# Reshaping a minibinder against a thioredoxin-like fold

A cysteine sits in a loop at the heart of this binding site, with a proline-containing loop on one side and an isoleucine and an arginine on the other. The target is a thioredoxin-like fold domain-containing protein from Actinomycetes, possibly just one domain of it.

Target sequence: MRITVLTVPDCPNAPLVQERIRAALAGRAAEVKAVEVRDAAEAARWGMTGSPTVLIDGIDPFAQAGMGPSVSCRIYRHAGGTADGAPSVENLRQALGTDGIPEAVETDC

Starting minibinder, 79 residues: QSNLERLEEALAALEKGKIDWVELYEYFVTYVELEHADDFVKKVKRLAKKEPGSKDAALVVRDMEHHIKIMKRLYRESQ

The binder meets that cysteine, Cys73, with helices 2 and 4. All structures and binding effects here are inferred by computation, not observed. Each variant is built from, and compared with, the best design so far, called the parent sequence.

## 1. D20T

Binder Asp20, in a loop, forms a salt bridge with target Arg77. With D20T, the binder is predicted to bind less avidly. Threonine finds no lasting contact, so the missing charge pair is the likely cost.

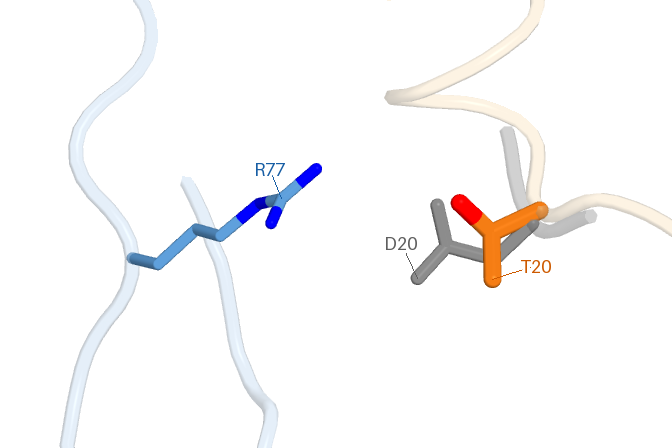
D20T beside target Arg77, with the old side chain gray, the new one orange and target residues blue. Each close-up shows one of several predicted models, with close polar atoms joined by dashes; the text counts only contacts that most of the models share.

## 2. D20Y

The same partner of target Arg77 now becomes tyrosine. The D20Y variant is expected to bind much less strongly. The ring makes no stable contact, suggesting that bulk cannot stand in for negative charge.

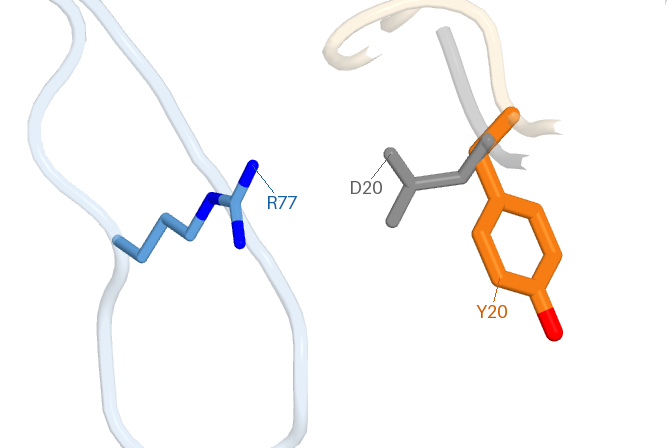
D20Y beside target Arg77.

## 3. H66I and R73S

On helix 4, binder His66 hydrogen-bonds to the backbone of target Asp10 and rests against Pro12 and Cys73, while binder Arg73 bonds to the backbone of target Arg38. With H66I and R73S, association is predicted to be disfavored relative to the parent sequence. Isoleucine keeps the packing, but both hydrogen bonds disappear and serine has no steady partner. Either substitution could be responsible.

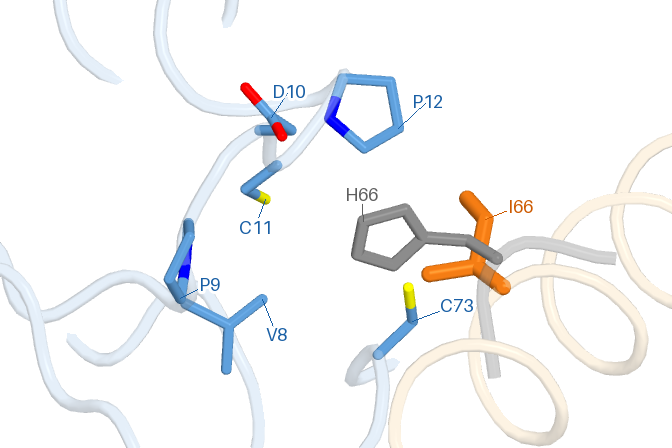
H66I with target Val8 through Pro12 and Cys73.

## 4. R73W

Here only binder Arg73, which bonds to the target's Arg38 backbone, changes. Carrying R73W, the design is predicted to be a far weaker binder than the parent sequence. No reliable bound arrangement emerges, so contacts cannot explain the result. A rigid ring may be a poor replacement for a long, flexible hydrogen-bond donor.

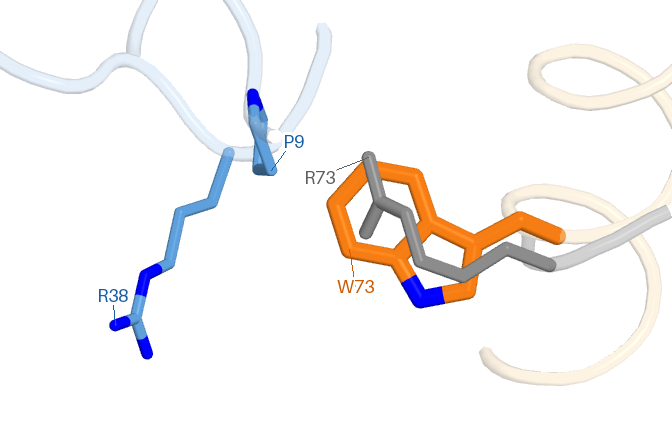
R73W with target Pro9 and Arg38.

## 5. H66F

Binder His66, touching target Asp10, Pro12 and Cys73, becomes phenylalanine. The modelled interaction with the target benefits. The backbone hydrogen bond is gone, but the ring lies against target Val8, Asp10, Cys11, Pro12 and Cys73. Broader nonpolar packing seems to outweigh the lost bond, and H66F is carried forward.

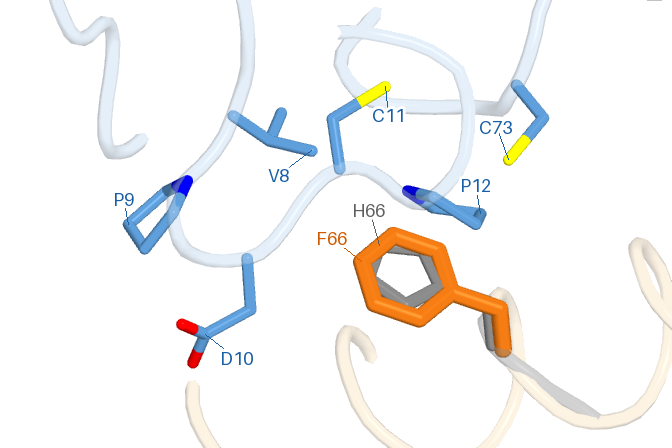
H66F with target Val8 through Pro12 and Cys73.

## 6. F66M and R73Y

Binder Phe66 covers the target loop around Cys11, and binder Arg73 bonds to the backbone of target Arg38 despite their like charges. Engineered into the parent sequence, F66M and R73Y are predicted to loosen binding greatly. The bound geometry is too uncertain to interpret, and the blame cannot be divided between the substitutions.

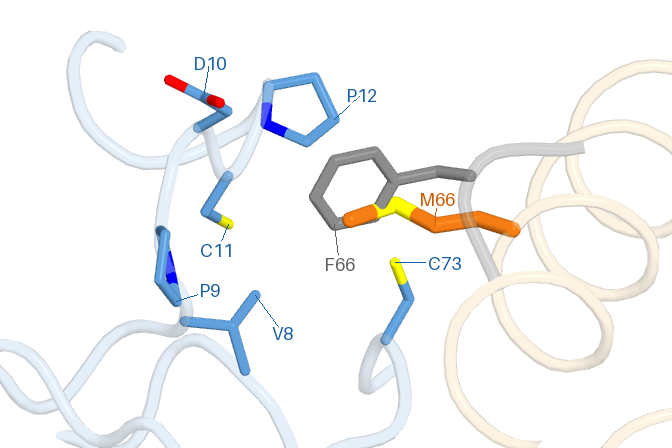
F66M with target Val8 through Pro12 and Cys73.

## 7. H67D

Binder His67, on helix 4, touches and hydrogen-bonds to target Ser72. With H67D, the binder is predicted to bind more avidly. Aspartate stays against Ser72 and bonds instead to the target's Cys73 backbone, while binder Leu59 loses touch with target Ala83. A short carboxylate is a good acceptor for a backbone NH, which may explain the gain. H67D joins the parent sequence.

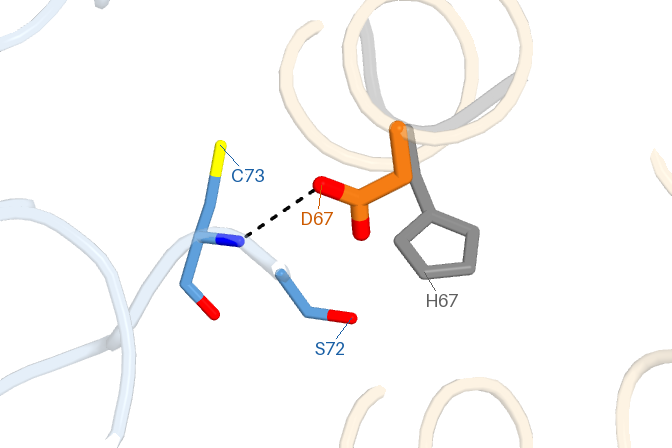
H67D with target Ser72 and Cys73.

## 8. Y25R

Binder Tyr25, on helix 2, bonds to the target's Cys73 backbone and lies against Cys73 and Ile75. The Y25R variant is expected to bind far less strongly. Arginine retains those contacts, though binder Leu59 parts from target Ile75. The contacts explain little of so large a drop; placing a charge against this nonpolar patch may be costly.

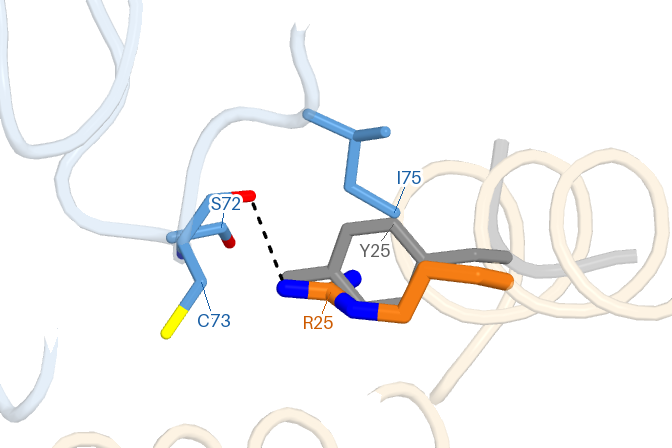
Y25R with target Ser72, Cys73 and Ile75.

## 9. L14F

Binder Leu14, on helix 1, has no persistent target contact. For the binder carrying L14F, predicted association is on par with the parent sequence. Phenylalanine also stays clear of the target, and the substitution is not kept.

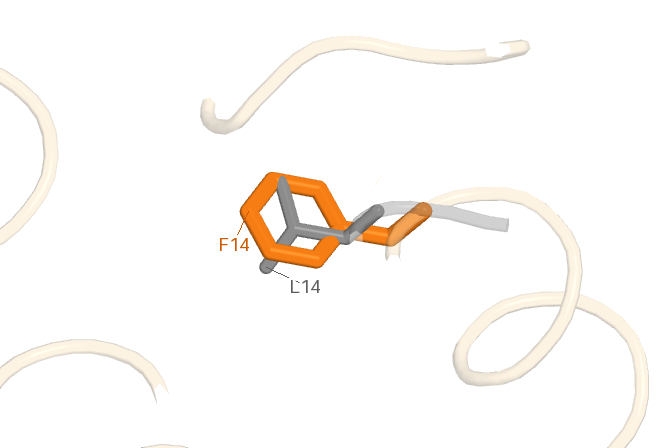
L14F, with no target residue near enough to draw.

## 10. L59W

Binder Leu59, on helix 4, rests against target Ile75 and Asp84. Carrying L59W, the design is predicted to be a weaker binder. Tryptophan leaves Ile75, touching target Ala83 and Asp84 and bonding to the Ala83 backbone. Binder Val22 also reaches Ala83, while binder Glu26 meets target Ile75 and takes over the Arg77 salt bridge from binder Asp20. The large ring appears to shift the interface at a cost the new contacts do not repay.

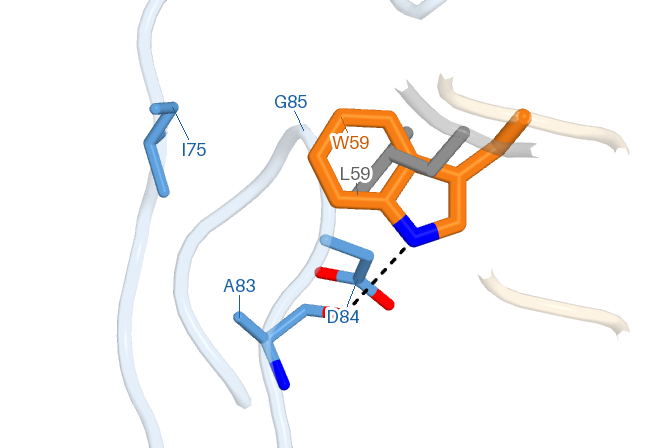
L59W with target Ile75, Ala83, Asp84 and Gly85.

## 11. L74Y

Binder Leu74, late in helix 4, leans on target Asp39. The computed interaction between the target and the L74Y variant suffers badly. Tyrosine touches target Arg38, Asp39 and Val71 and bonds to the Arg38 backbone, but binder Ile70 loses target Val71. The ring may crowd its neighbor: added contacts need not mean a better fit.

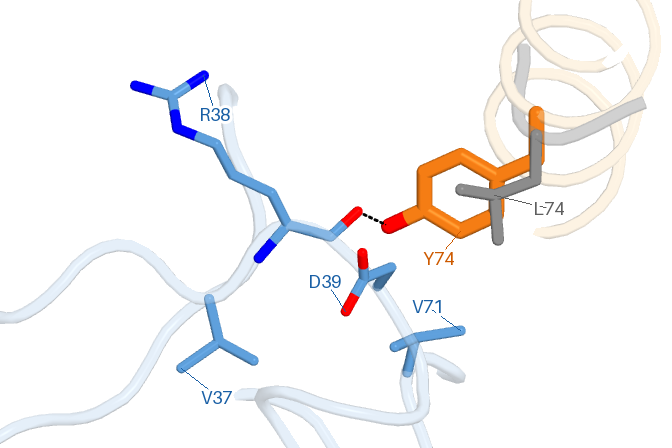
L74Y with target Val37, Arg38, Asp39 and Val71.

## 12. D63S and I70T

On helix 4, binder Asp63 touches target Cys73, and binder Ile70 touches target Val8 and Val71. Engineered into the parent sequence, D63S and I70T are predicted to tighten binding. Serine keeps Cys73, and threonine keeps only Val71. Binder Leu59 regains target Ala83 and binder Arg73 reaches target Pro9, while binder Arg62 lets go of target Pro12 and Asn13.

Smaller side chains may let the helix settle, or removing a charge near binder Asp67 may ease repulsion. Neither substitution can be credited alone, and both are carried forward.

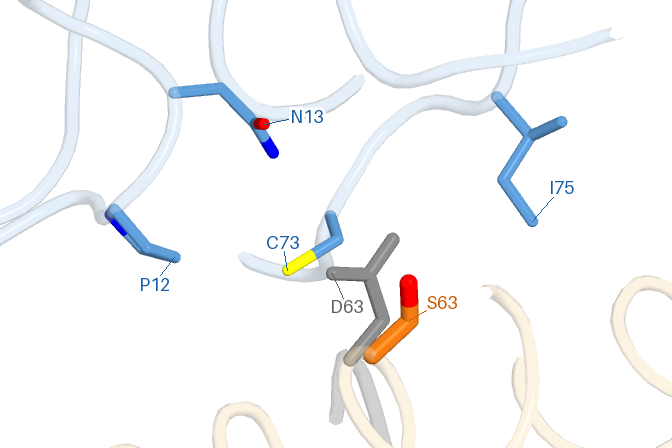
D63S with target Pro12, Asn13, Cys73 and Ile75.

## 13. V22D and R73I

Binder Val22, on helix 2, contacts target Ile75 and Arg77; binder Arg73 contacts target Pro9 and the Arg38 backbone. With V22D and R73I, the binder is predicted to bind far less avidly. Asp22 gives up Ile75 and displaces binder Asp20 as the partner of target Arg77, while Ile73 only grazes target Pro9 and Asp10.

Binder Thr70 shifts from target Val71 to Val8, binder Leu74 shifts from target Asp39 to Arg38, and binder Asp67 presses against target Cys73. Lost nonpolar packing and the lost backbone bond could both contribute.

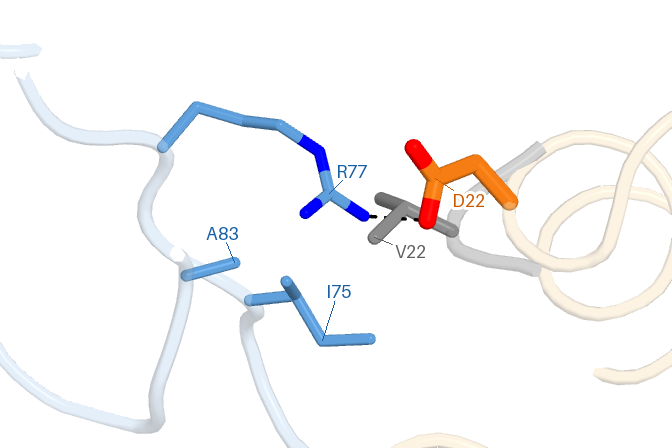
V22D with target Ile75, Arg77 and Ala83.

## 14. L74A

Binder Leu74, against target Asp39, is trimmed to alanine. The L74A variant is expected to bind about as strongly. Alanine merely brushes target Arg38, suggesting that the leucine contact contributes little. The parent sequence stands.

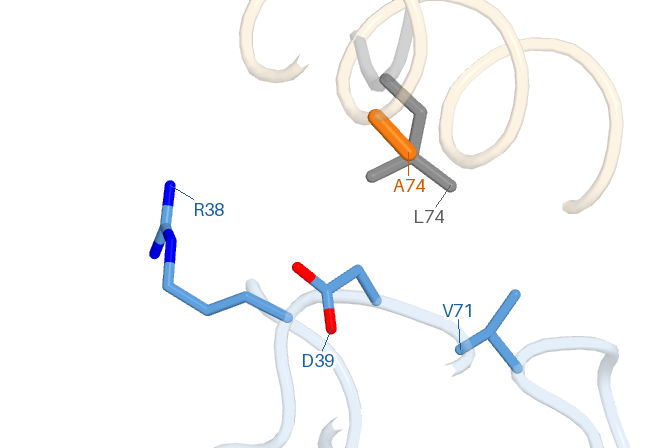
L74A with target Arg38, Asp39 and Val71.

## 15. L74I

The same neighbor of target Asp39 becomes isoleucine. For the binder carrying L74I, association is expected to roughly match the parent sequence. Isoleucine keeps Asp39 and adds target Val71, apparently fitting without benefit, so leucine stays.

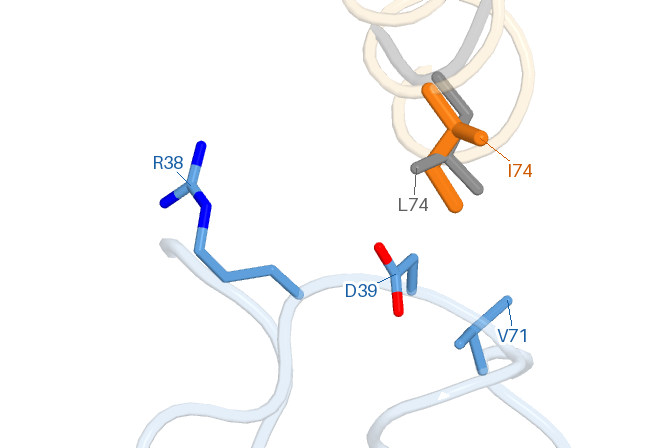
L74I with target Arg38, Asp39 and Val71.

## 16. Y75H

Binder Tyr75, on helix 4, makes no lasting target contact. Carrying Y75H, the design is predicted to bind much as the parent sequence does. Histidine likewise finds no partner, the likely reason little changes, and it is not adopted.

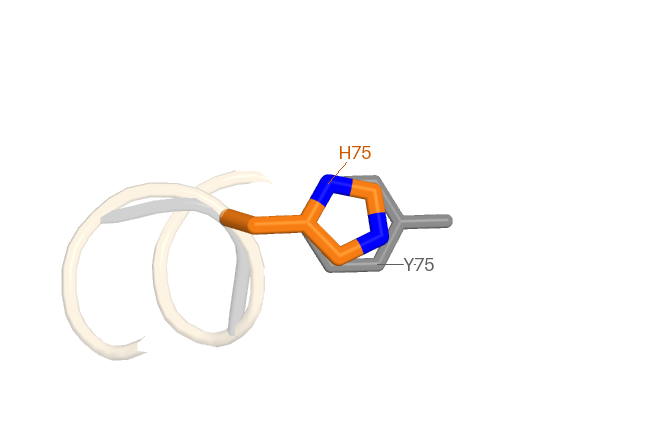
Y75H, with no target residue close enough to show.

## 17. V22L

Binder Val22, against target Ile75 and Arg77, grows to leucine. The modelled interaction is essentially unaffected. Leucine meets the same residues, so either aliphatic side chain seems adequate. Valine remains.

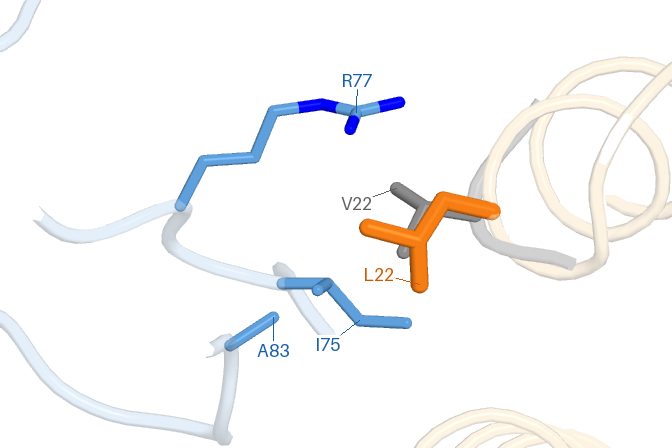
V22L with target Ile75, Arg77 and Ala83.

## 18. K42A

Binder Lys42, on helix 3, lies outside the interface. Engineered into the parent sequence, K42A is predicted to preserve binding. Alanine does not engage the target either, which presumably explains the tie, and the substitution is not kept.

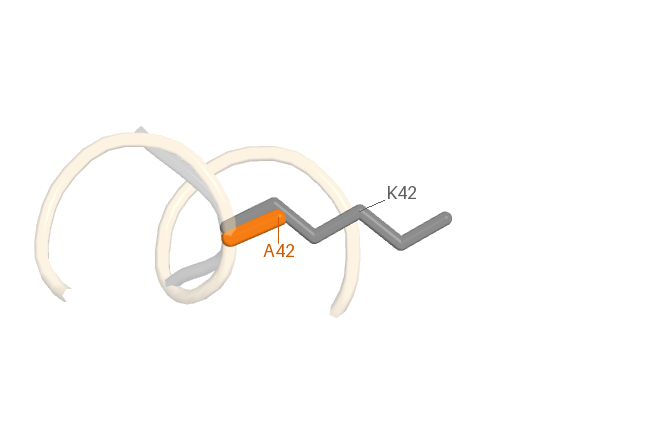
K42A, with no target residue within drawing range.

## What the target wants

The best design carries D63S, H66F, H67D and I70T. It is predicted to bind far better than the starting design, with a confidently modelled interface.

Final sequence: QSNLERLEEALAALEKGKIDWVELYEYFVTYVELEHADDFVKKVKRLAKKEPGSKDAALVVRSMEFDIKTMKRLYRESQ

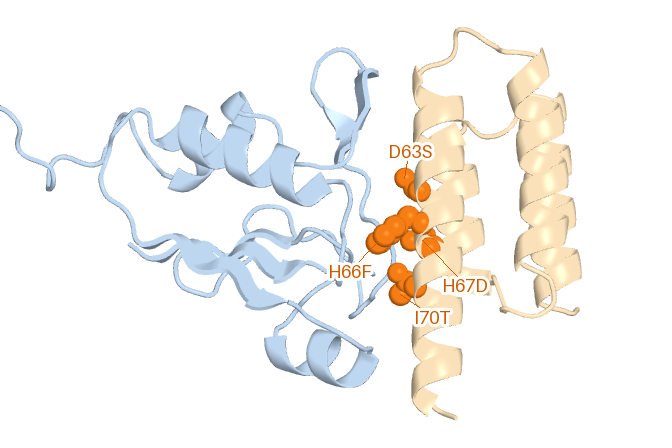
The final complex, with the target pale blue, the binder pale orange and side chains that differ from the start as orange spheres.

Around target Cys73, the predictions favor aromatic packing combined with backbone hydrogen bonds. Binder Phe66 spans Cys73 and the target's Val8 to Pro12 loop, binder Tyr25 covers Cys73 and target Ile75, and both Tyr25 and binder Asp67 bond to the Cys73 backbone. Small, neutral Ser63 and Thr70 in the binder are favored as a pair.

Farther out, they favor binder Asp20 opposite target Arg77, and moderate aliphatic side chains at binder positions 22 and 59 against target Ile75. Binder Arg73 is worth keeping on the target's Arg38 backbone, although only R73W tests it alone. Binder Val29 touches target Ser72 and binder Glu77 pairs with target Arg38, but neither is varied.

The predictions argue against removing the charge at binder position 20, placing arginine at 25, or putting large aromatics at 59, 73 or 74. Aspartate at 22 is suspect, though seen only alongside another substitution. Position 74 tolerates alanine or isoleucine, and the substitutions tried outside the interface, at 14, 42 and 75, leave predicted binding about the same.